Student: The target is a YfiR family protein from Bacteroidota, possibly a single domain of it: MLMYTLFKSMNNGRGILSACLMSLALLLSLGSRAQDKNYTVYANIIYRFTKYVDWPGSKKTGDFVIGIVGDSPLYDDLKSFIVNKTVGNQKIVVSKMSTSANAYPCQLLFITEQESGSVKRIAQLTAGEPILIVSESGGMAHRGACINFTTVEEHLKLEINKSNIDQRNLRVASELLELATIIK

The starting design is a 72-residue minibinder: MSPAEALREFVAKNPERFKRLAKKMGISPSELQILLYFSFADIDDDDDGDVVERFERAFEKLVEQADEAERR

A model of the two together, with the target as the first chain:
């Protein structure tokens, strides 16, 4: 009776607080997903870019780093997707990067829609570096992105600016170009 | 026939199978079309079979992956 009462009180306080925090975290996670974007699919497609784009030898040592600028569910979806996957002999590392960084040490840099205002500046800062810049906001392939995810009438589309890729000493296979709208 | 043309033909001949897989995976048809294209490209190198048969195998691989994910 006394032991039961103390045990019940301890469980009630801890259990209720823990359950509320987990429920709130789940709701916040669901509410943070961008509408009309399936980041599980984005993660799969981004991994496929690593198979159809060729980096120079200077980027084939150490880890293959995928940088993400801005907050996005893509971070967790990419980390889950790339478990036990490599690019050639390189381990894949997903890293959060600041929009205000002075350098972007990575092979692929994903810039979220919320940070799309930084695409042009980051593209200029990294000009000529063999970094595949990927964006998810319309018009960004004209502003320095290499590949842009867009949705047209509920259809996922890829936009590719081959000139931006070539200027970064990257090569893109025709198989990837066939899926995309080519941006000049 | 190009891979892109073969993909369009496969989808046109298999509309209900395609829609069912997309719904099962929780993705749009356009998303599945892109994923199917990449699955086909992965099989292409050593397969001298018909392009349509290669898409069939790529499609069934996605079905197996979706079934495995449901069991988890």
């Amino acid at each position: 009776m006394l032991m039961y009462t103390l045990f019940k009180s301890m469980n009630n306080g801890r259990g209720i607080l823990s359950a509320c925090l987990m429920s709130l975290a789940l709701l916040l996670s669901l509410g943070s997903r961008a509408q009309d974007k399936n980041y599980t699919v984005y993660a799969n497609i981004i991994y496929r870019f690593t198979k159809y784009v060729d980096w120079p030898g200077s980027k084939k040592t150490g880890d293959f780093v995928i940088g993400i600028v801005g907050d996005s569910p893509l971070y967790d979806d990419l980390k889950s997707f790339i478990v036990n996957k490599t690019v050639g002999n390189q381990k894949i590392v997903v890293s959060k990067m600041s929009t205000s960084a002075n350098a972007y040490p990575c092979q692929l840099l994903f810039i979220t829609e919320q940070e799309s205002g930084s695409v042009k500046r980051i593209a200029q800062l990294t000009a000529g570096e063999p970094i595949l810049i990927v964006s998810e906001s319309g018009g960004m392939a004209h502003r320095g992105a290499c590949i842009n995810f867009t949705t047209v009438e509920e259809h996922l589309k890829l936009e590719i600016n081959k000139s931006n890729i070539d200027q970064r000493n990257l090569r893109v296979a025709s198989e990837l170009l066939e899926l995309a709208t080519i941006i000049k | 026939m190009s891979p892109a043309e073969a993909l369009r033909e496969f989808v046109a001949k298999n509309p209900e199978r395609f829609k069912r897989l997309a719904k099962k995976m929780g993705i749009s048809p356009s998303e599945l079309q892109i994923l199917l294209y990449f699955s086909f490209a992965d099989i292409d190198d050593d397969d001298d079979g018909d392009v349509v048969e290669r898409f069939e195998r790529a499609f069934e691989k996605l079905v197996e992956q979706a079934d495995e994910a449901e069991r988890r």

What does the site look like?

Tutor: It is mostly helical. The target offers a nonpolar surface of Val41, Ile45, Leu156, Leu176 and Leu179, alongside Tyr52, the basic Arg48 and Lys51, and the acidic Glu175 and Glu178. The binder's third helix lies against it. Every structure and binding effect we discuss comes from computation, not experiment. Each mutant is built on the best design so far, the baseline, and compared with it.

Student: Would you expect Pro3→Tyr in the binder to destabilise the complex?

Tutor: No, predicted stability stays about the same, so the baseline stands. In the first helix, Pro3 only grazes the target's Glu178, whereas tyrosine rests against Glu175. The binder shifts, with its Ala41 meeting the target's Tyr52 and its Asp42 hydrogen-bonding to that residue, but these additions bring no clear benefit.

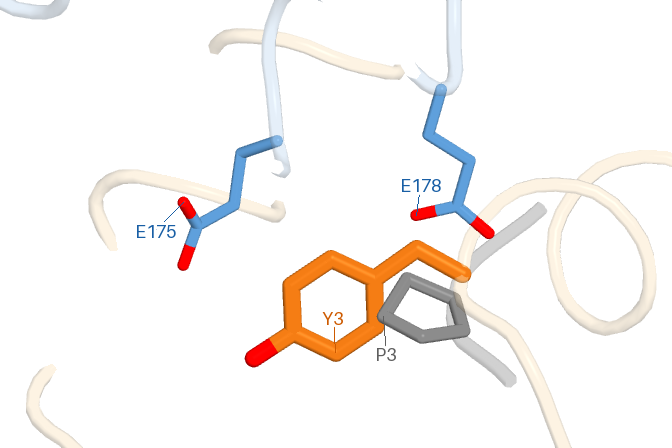
Pro3→Tyr, with the old side chain in gray, the new one in orange, and the target's Glu175 and Glu178 in blue. Each close-up shows one of several predicted models, with close polar atoms joined by dashes; only those that persist from model to model count as bonds in the text.

Student: Is the Pro3→Ile mutant likely to gain or lose affinity?

Tutor: Likely neither; predicted affinity holds, and proline stays. Isoleucine brushes the target's Glu178 just as lightly, and the binder's Ala41 again settles against Tyr52 of the target. Position 3 seems tolerant of quite different side chains.

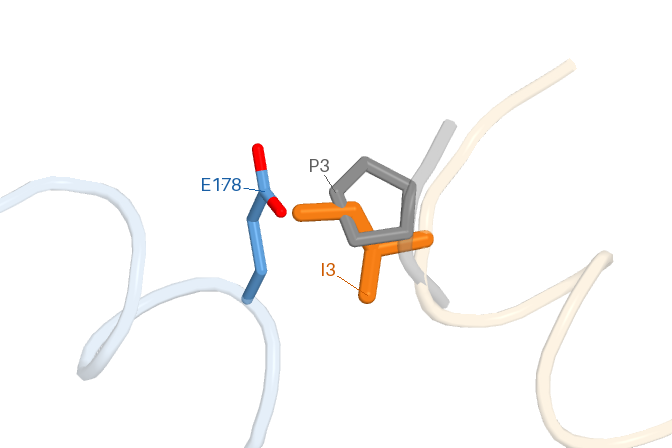
Pro3→Ile beside the target's Glu178.

Student: Are Ile34→Phe, Tyr37→Phe and Phe38→Trp together expected to enhance or reduce affinity?

Tutor: They are expected to reduce it greatly and are dropped. All three lie in the third helix. In the baseline, Ile34 contacts the target's Ile45 and Leu156, Tyr37 meets its Glu175 and Leu179, and Phe38 nestles among its Ile45, Arg48, Tyr52, Leu176 and Leu179. The mutant cannot be placed reliably on the target. Larger rings at 34 and 38 may overcrowd the interface, though no single substitution can be blamed.

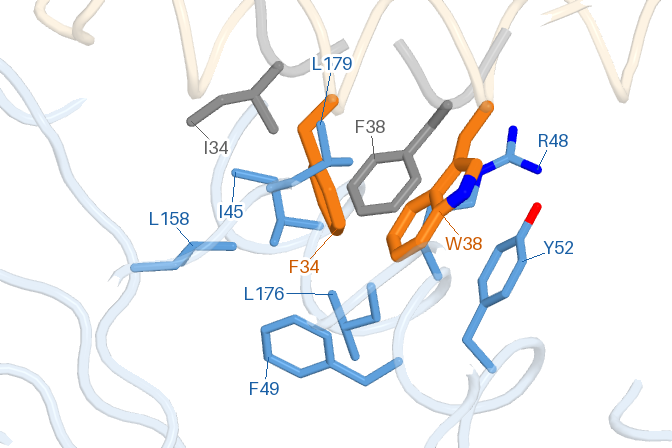
Phe38→Trp and Ile34→Phe among target residues including Ile45, Arg48, Tyr52, Leu176 and Leu179.

Student: How would binding shift if the binder took on Glu31→His, Ile34→Val and Phe38→Glu?

Tutor: It is predicted to weaken sharply, so the baseline is unchanged. Glu31, also in the third helix, originally lies against the target's Val41 and Leu156. No dependable bound structure emerges for the mutant. Valine offers less nonpolar surface, and glutamate at 38 would put a charge in largely greasy surroundings. Either could hurt, but the three effects cannot be separated.

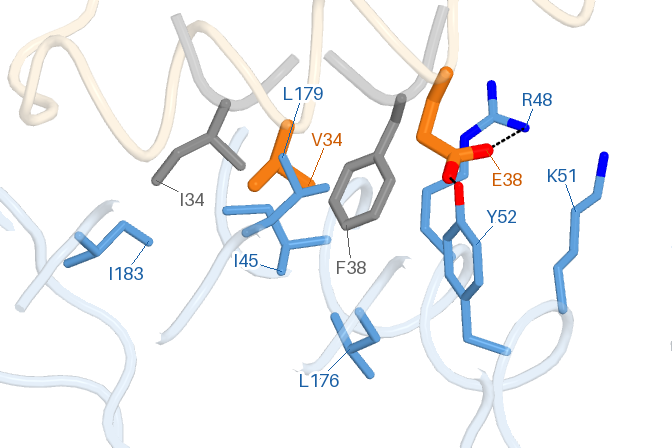
Phe38→Glu and Ile34→Val with target residues including Ile45, Arg48, Lys51, Tyr52 and Leu179.

Student: Would you classify Tyr37→Phe alone as affinity-enhancing, affinity-reducing or neutral?

Tutor: Neutral in the prediction, and tyrosine is retained. Removing the hydroxyl costs a hydrogen bond to the backbone of the target's Glu175, and packing against that residue goes too, but the ring still covers Leu179. The hydrogen bond therefore looks dispensable.

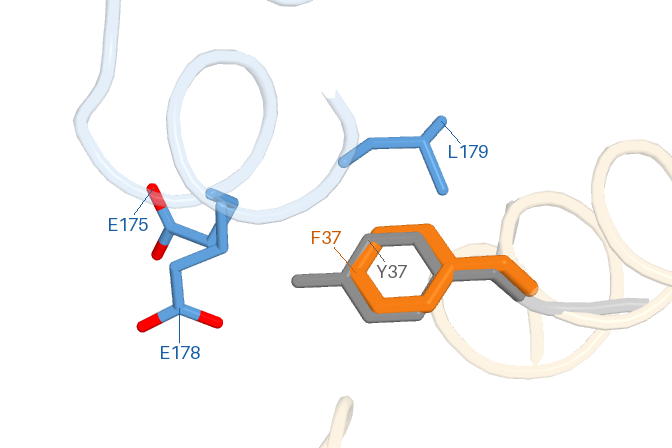
Tyr37→Phe near the target's Glu175, Glu178 and Leu179.

Student: Do you rate Phe38→Tyr as positive, negative or null for affinity?

Tutor: Strongly negative, as computed, so phenylalanine stays. One added hydroxyl leaves the binder without a trustworthy placement. I infer that the pocket around the target's Ile45, Leu176 and Leu179 either lacks room for it or cannot repay the cost of stripping away its water. That sensitivity would also fit the mutants carrying tryptophan or glutamate here.

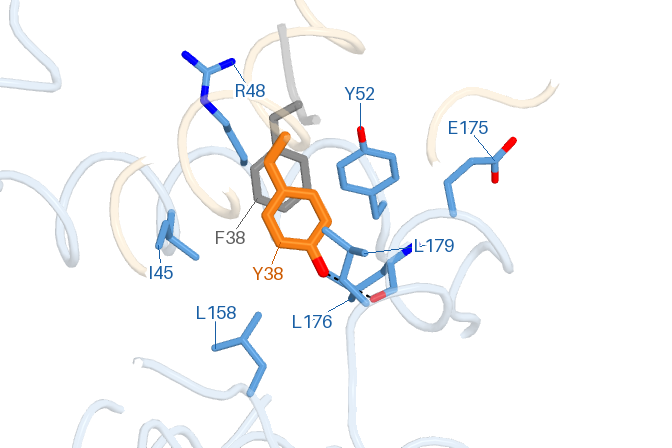
Phe38→Tyr amid target residues including Ile45, Arg48, Tyr52, Leu176 and Leu179.

Student: Would you expect Ala41→Leu to destabilise the complex?

Tutor: No, the modelled complex is greatly stabilised, and this mutant becomes the baseline. Ala41, in the third helix, scarcely reaches the target's Tyr52. Leucine packs against both Tyr52 and Glu175, and the binder's neighbouring Asp42 gains a hydrogen bond to that tyrosine. The longer nonpolar side chain probably fills space that alanine leaves empty, extending the packed face one helical turn beyond Phe38.

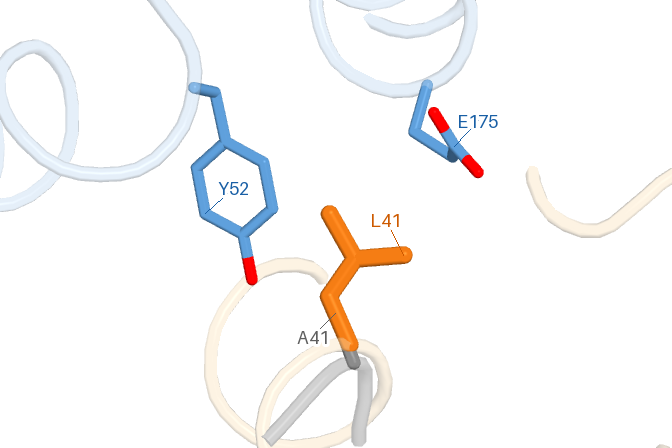
Ala41→Leu beside the target's Tyr52 and Glu175.

Student: With Leu41 in place, is Ala4→Val likely to gain or lose affinity?

Tutor: Neither, by prediction, so it is not adopted. Both side chains sit against the target's Glu178 from the first helix. Elsewhere, the binder's Ile34 loses a baseline contact with the target's Leu179, and Asp42 loses its hydrogen bond to the target's Tyr52, without evident cost.

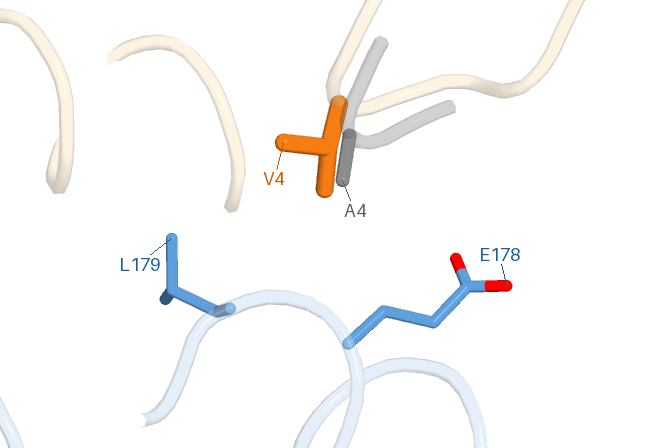
Ala4→Val near the target's Glu178 and Leu179.

Student: Is Asp42→Glu expected to be affinity-enhancing or affinity-reducing?

Tutor: It is expected to be neither, and the baseline keeps aspartate. At this third-helix position, either acid forms a salt bridge with the target's Arg48 and a hydrogen bond with its Tyr52. The longer glutamate adds packing against Arg48, but the charge pairing is the same, which may explain the similar result.

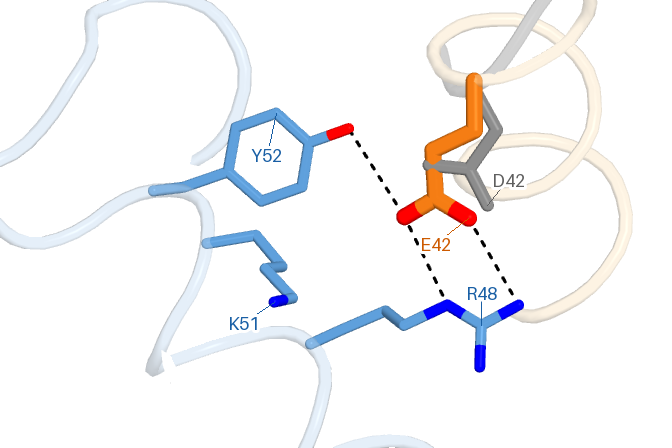
Asp42→Glu with the target's Arg48, Lys51 and Tyr52.

Student: How would binding shift with Tyr37→Asn, Phe38→Leu and Asp42→Glu combined?

Tutor: Predicted binding weakens severely, and the set is discarded. Asn37 still touches the target's Leu179 but gives up both packing and hydrogen bonding with Glu175. Leu38 keeps most of the ring's neighbours but misses the target's Leu176, while Ile34 loses the target's Leu179. Glu42 pairs with the target's Arg48 and Lys51, and positions 38 and 42 make backbone hydrogen bonds to its Tyr52, yet these do not compensate. Since Glu42 alone is neutral, losing one or both aromatic rings is the likelier cause.

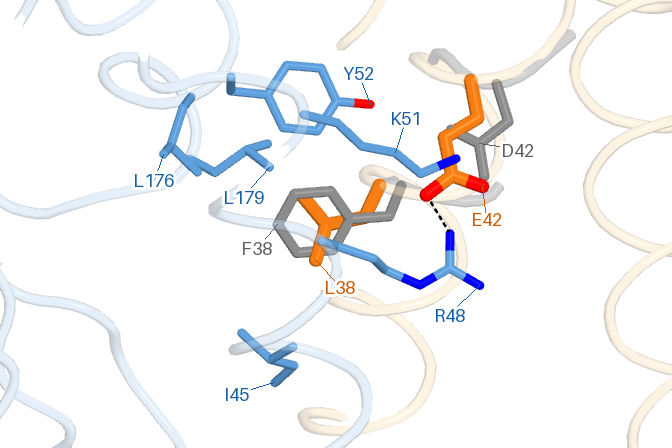
Phe38→Leu and Asp42→Glu among the target's Ile45, Arg48, Lys51, Tyr52, Leu176 and Leu179.

Student: How would you classify Asp42→Glu with Asp44→Pro and Asp48→Gly: enhancing, reducing or neutral?

Tutor: Neutral for computed affinity, so none is carried forward. Glu42 keeps the salt bridge to the target's Arg48 but lacks the hydrogen bond to Tyr52. Binder positions 44 and 48 lie in a loop and make no lasting contact with the target before or after.

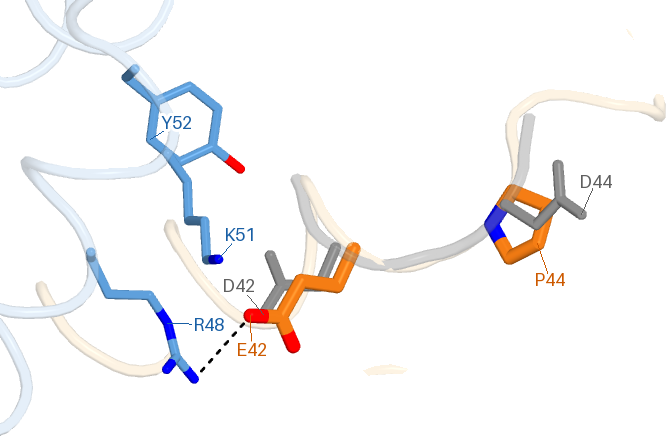
Asp42→Glu and Asp44→Pro, shown with the target's Arg48, Lys51 and Tyr52.

Student: Would you rate Pro3→Asn, Ala4→Val and Asp42→Glu together as positive, negative or null?

Tutor: Positive for predicted affinity, and all three join Leu41 in the baseline. Asn3 skims the target's Glu178 as proline does, and Val4 rests on it as alanine does. Glu42 packs against the target's Arg48 and forms salt bridges with both Arg48 and Lys51, although its hydrogen bond to Tyr52 is gone, as is Ile34's contact with the target's Leu179.

Reaching both basic residues could help. However, Glu42 and Val4 are each neutral alone, and Asn3 is not examined separately, so the credit belongs to the combination.

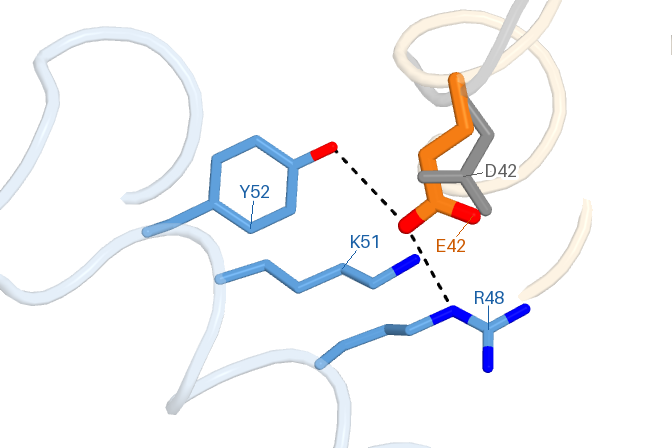
Asp42→Glu alongside the target's Arg48, Lys51 and Tyr52.

Student: Would you expect Ser2→Thr to destabilise this complex?

Tutor: No, its modelled stability is much the same, and serine remains. Ser2, in the loop at the binder's beginning, has no consistent target contact. Threonine only just reaches the target's Glu178, probably too lightly to matter.

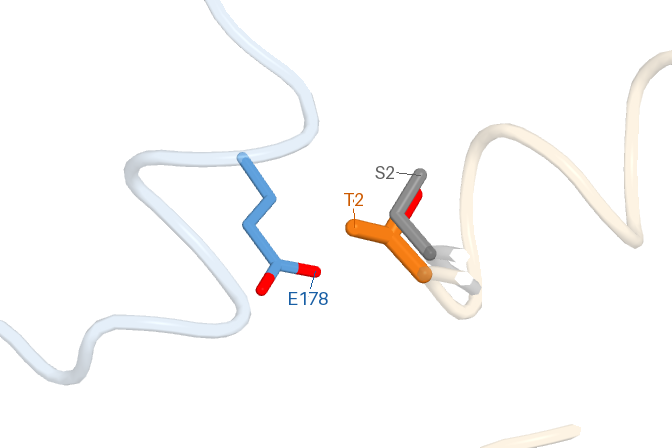
Ser2→Thr near the target's Glu178.

Student: Is the Leu62→Met mutant likely to gain or lose affinity?

Tutor: Affinity is expected to hold, so leucine stays. This exchanges one nonpolar side chain for another in the fourth helix, where neither engages the target steadily.

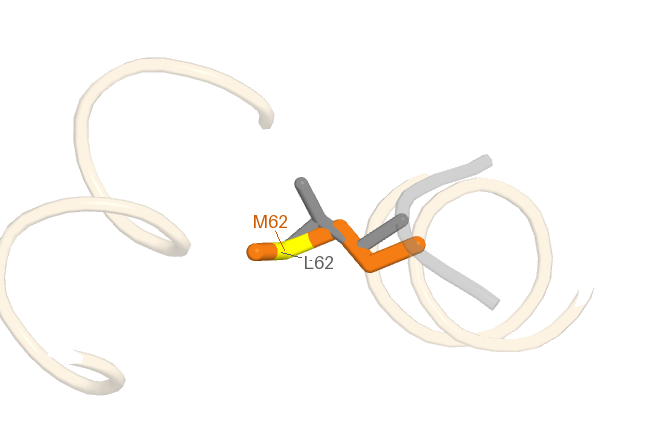
Leu62→Met, with no target residue close enough to be drawn.

Student: Is Arg54→Lys expected to enhance or reduce affinity?

Tutor: It is expected to do neither, and arginine is kept. The substitution preserves a positive charge in the fourth helix, and neither residue has a regular partner on the target.

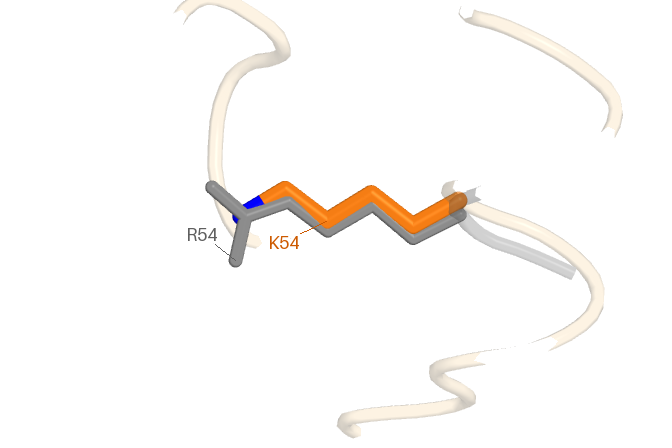
Arg54→Lys, with no target residue near enough to appear.

Student: How would binding shift with Ile27→Leu?

Tutor: The prediction shows no real shift, so the baseline stands. From a loop, Ile27 packs against the target's Val41, whereas leucine only brushes Val41 and Asn38. Meanwhile, the binder's Glu31 gains contact with the target's Asn38, and Ile34 regains the target's Leu179. These small changes may offset one another.

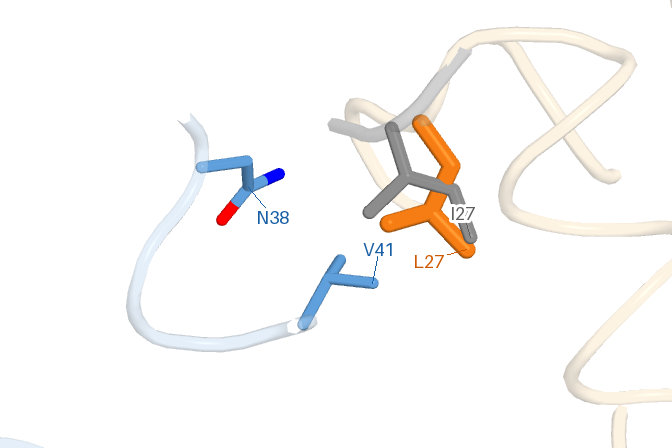
Ile27→Leu beside the target's Asn38 and Val41.

Student: Which design comes out best overall?

Tutor: The one carrying Pro3→Asn, Ala4→Val, Ala41→Leu and Asp42→Glu. Its interface is modelled with confidence, and its predicted binding is far better than the starting design's. Its sequence is: MSNVEALREFVAKNPERFKRLAKKMGISPSELQILLYFSFLEIDDDDDGDVVERFERAFEKLVEQADEAERR

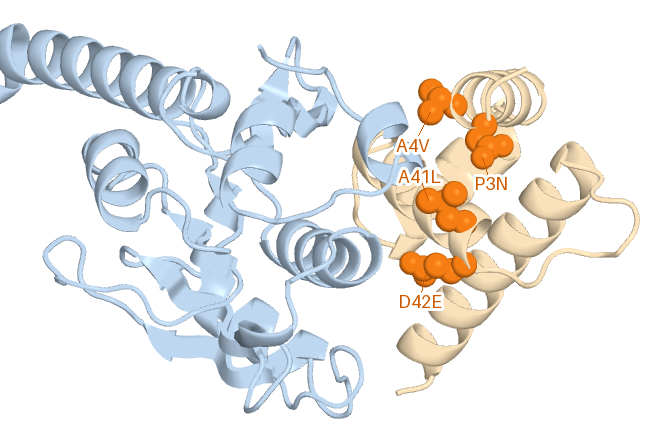
The whole final complex, with the target in pale blue, the binder in pale orange, and side chains that differ from the start as orange spheres.

Student: So what does this target want from a binder?

Tutor: The predictions favor a helix with a closely fitted nonpolar face. That means phenylalanine at 38, among the target's Ile45, Tyr52, Leu176 and Leu179, and leucine at 41, against its Tyr52 and Glu175, the clearest single gain. Either tyrosine or phenylalanine serves at 37. An acid at 42 complements the target's Arg48, and glutamate can also reach Lys51, though it brings a gain only together with Asn3 and Val4.

The binder's Ser30, Glu31 and Ile34 gather around the target's Leu156, with Ser30 hydrogen-bonding to its backbone, while Leu35 covers the target's Asn44. Their individual importance remains untested. Single substitutions at the rim or away from the target change little. Above all, the predictions argue against disturbing Phe38: every mutant that replaces it fares far worse, even when the only change is one hydroxyl.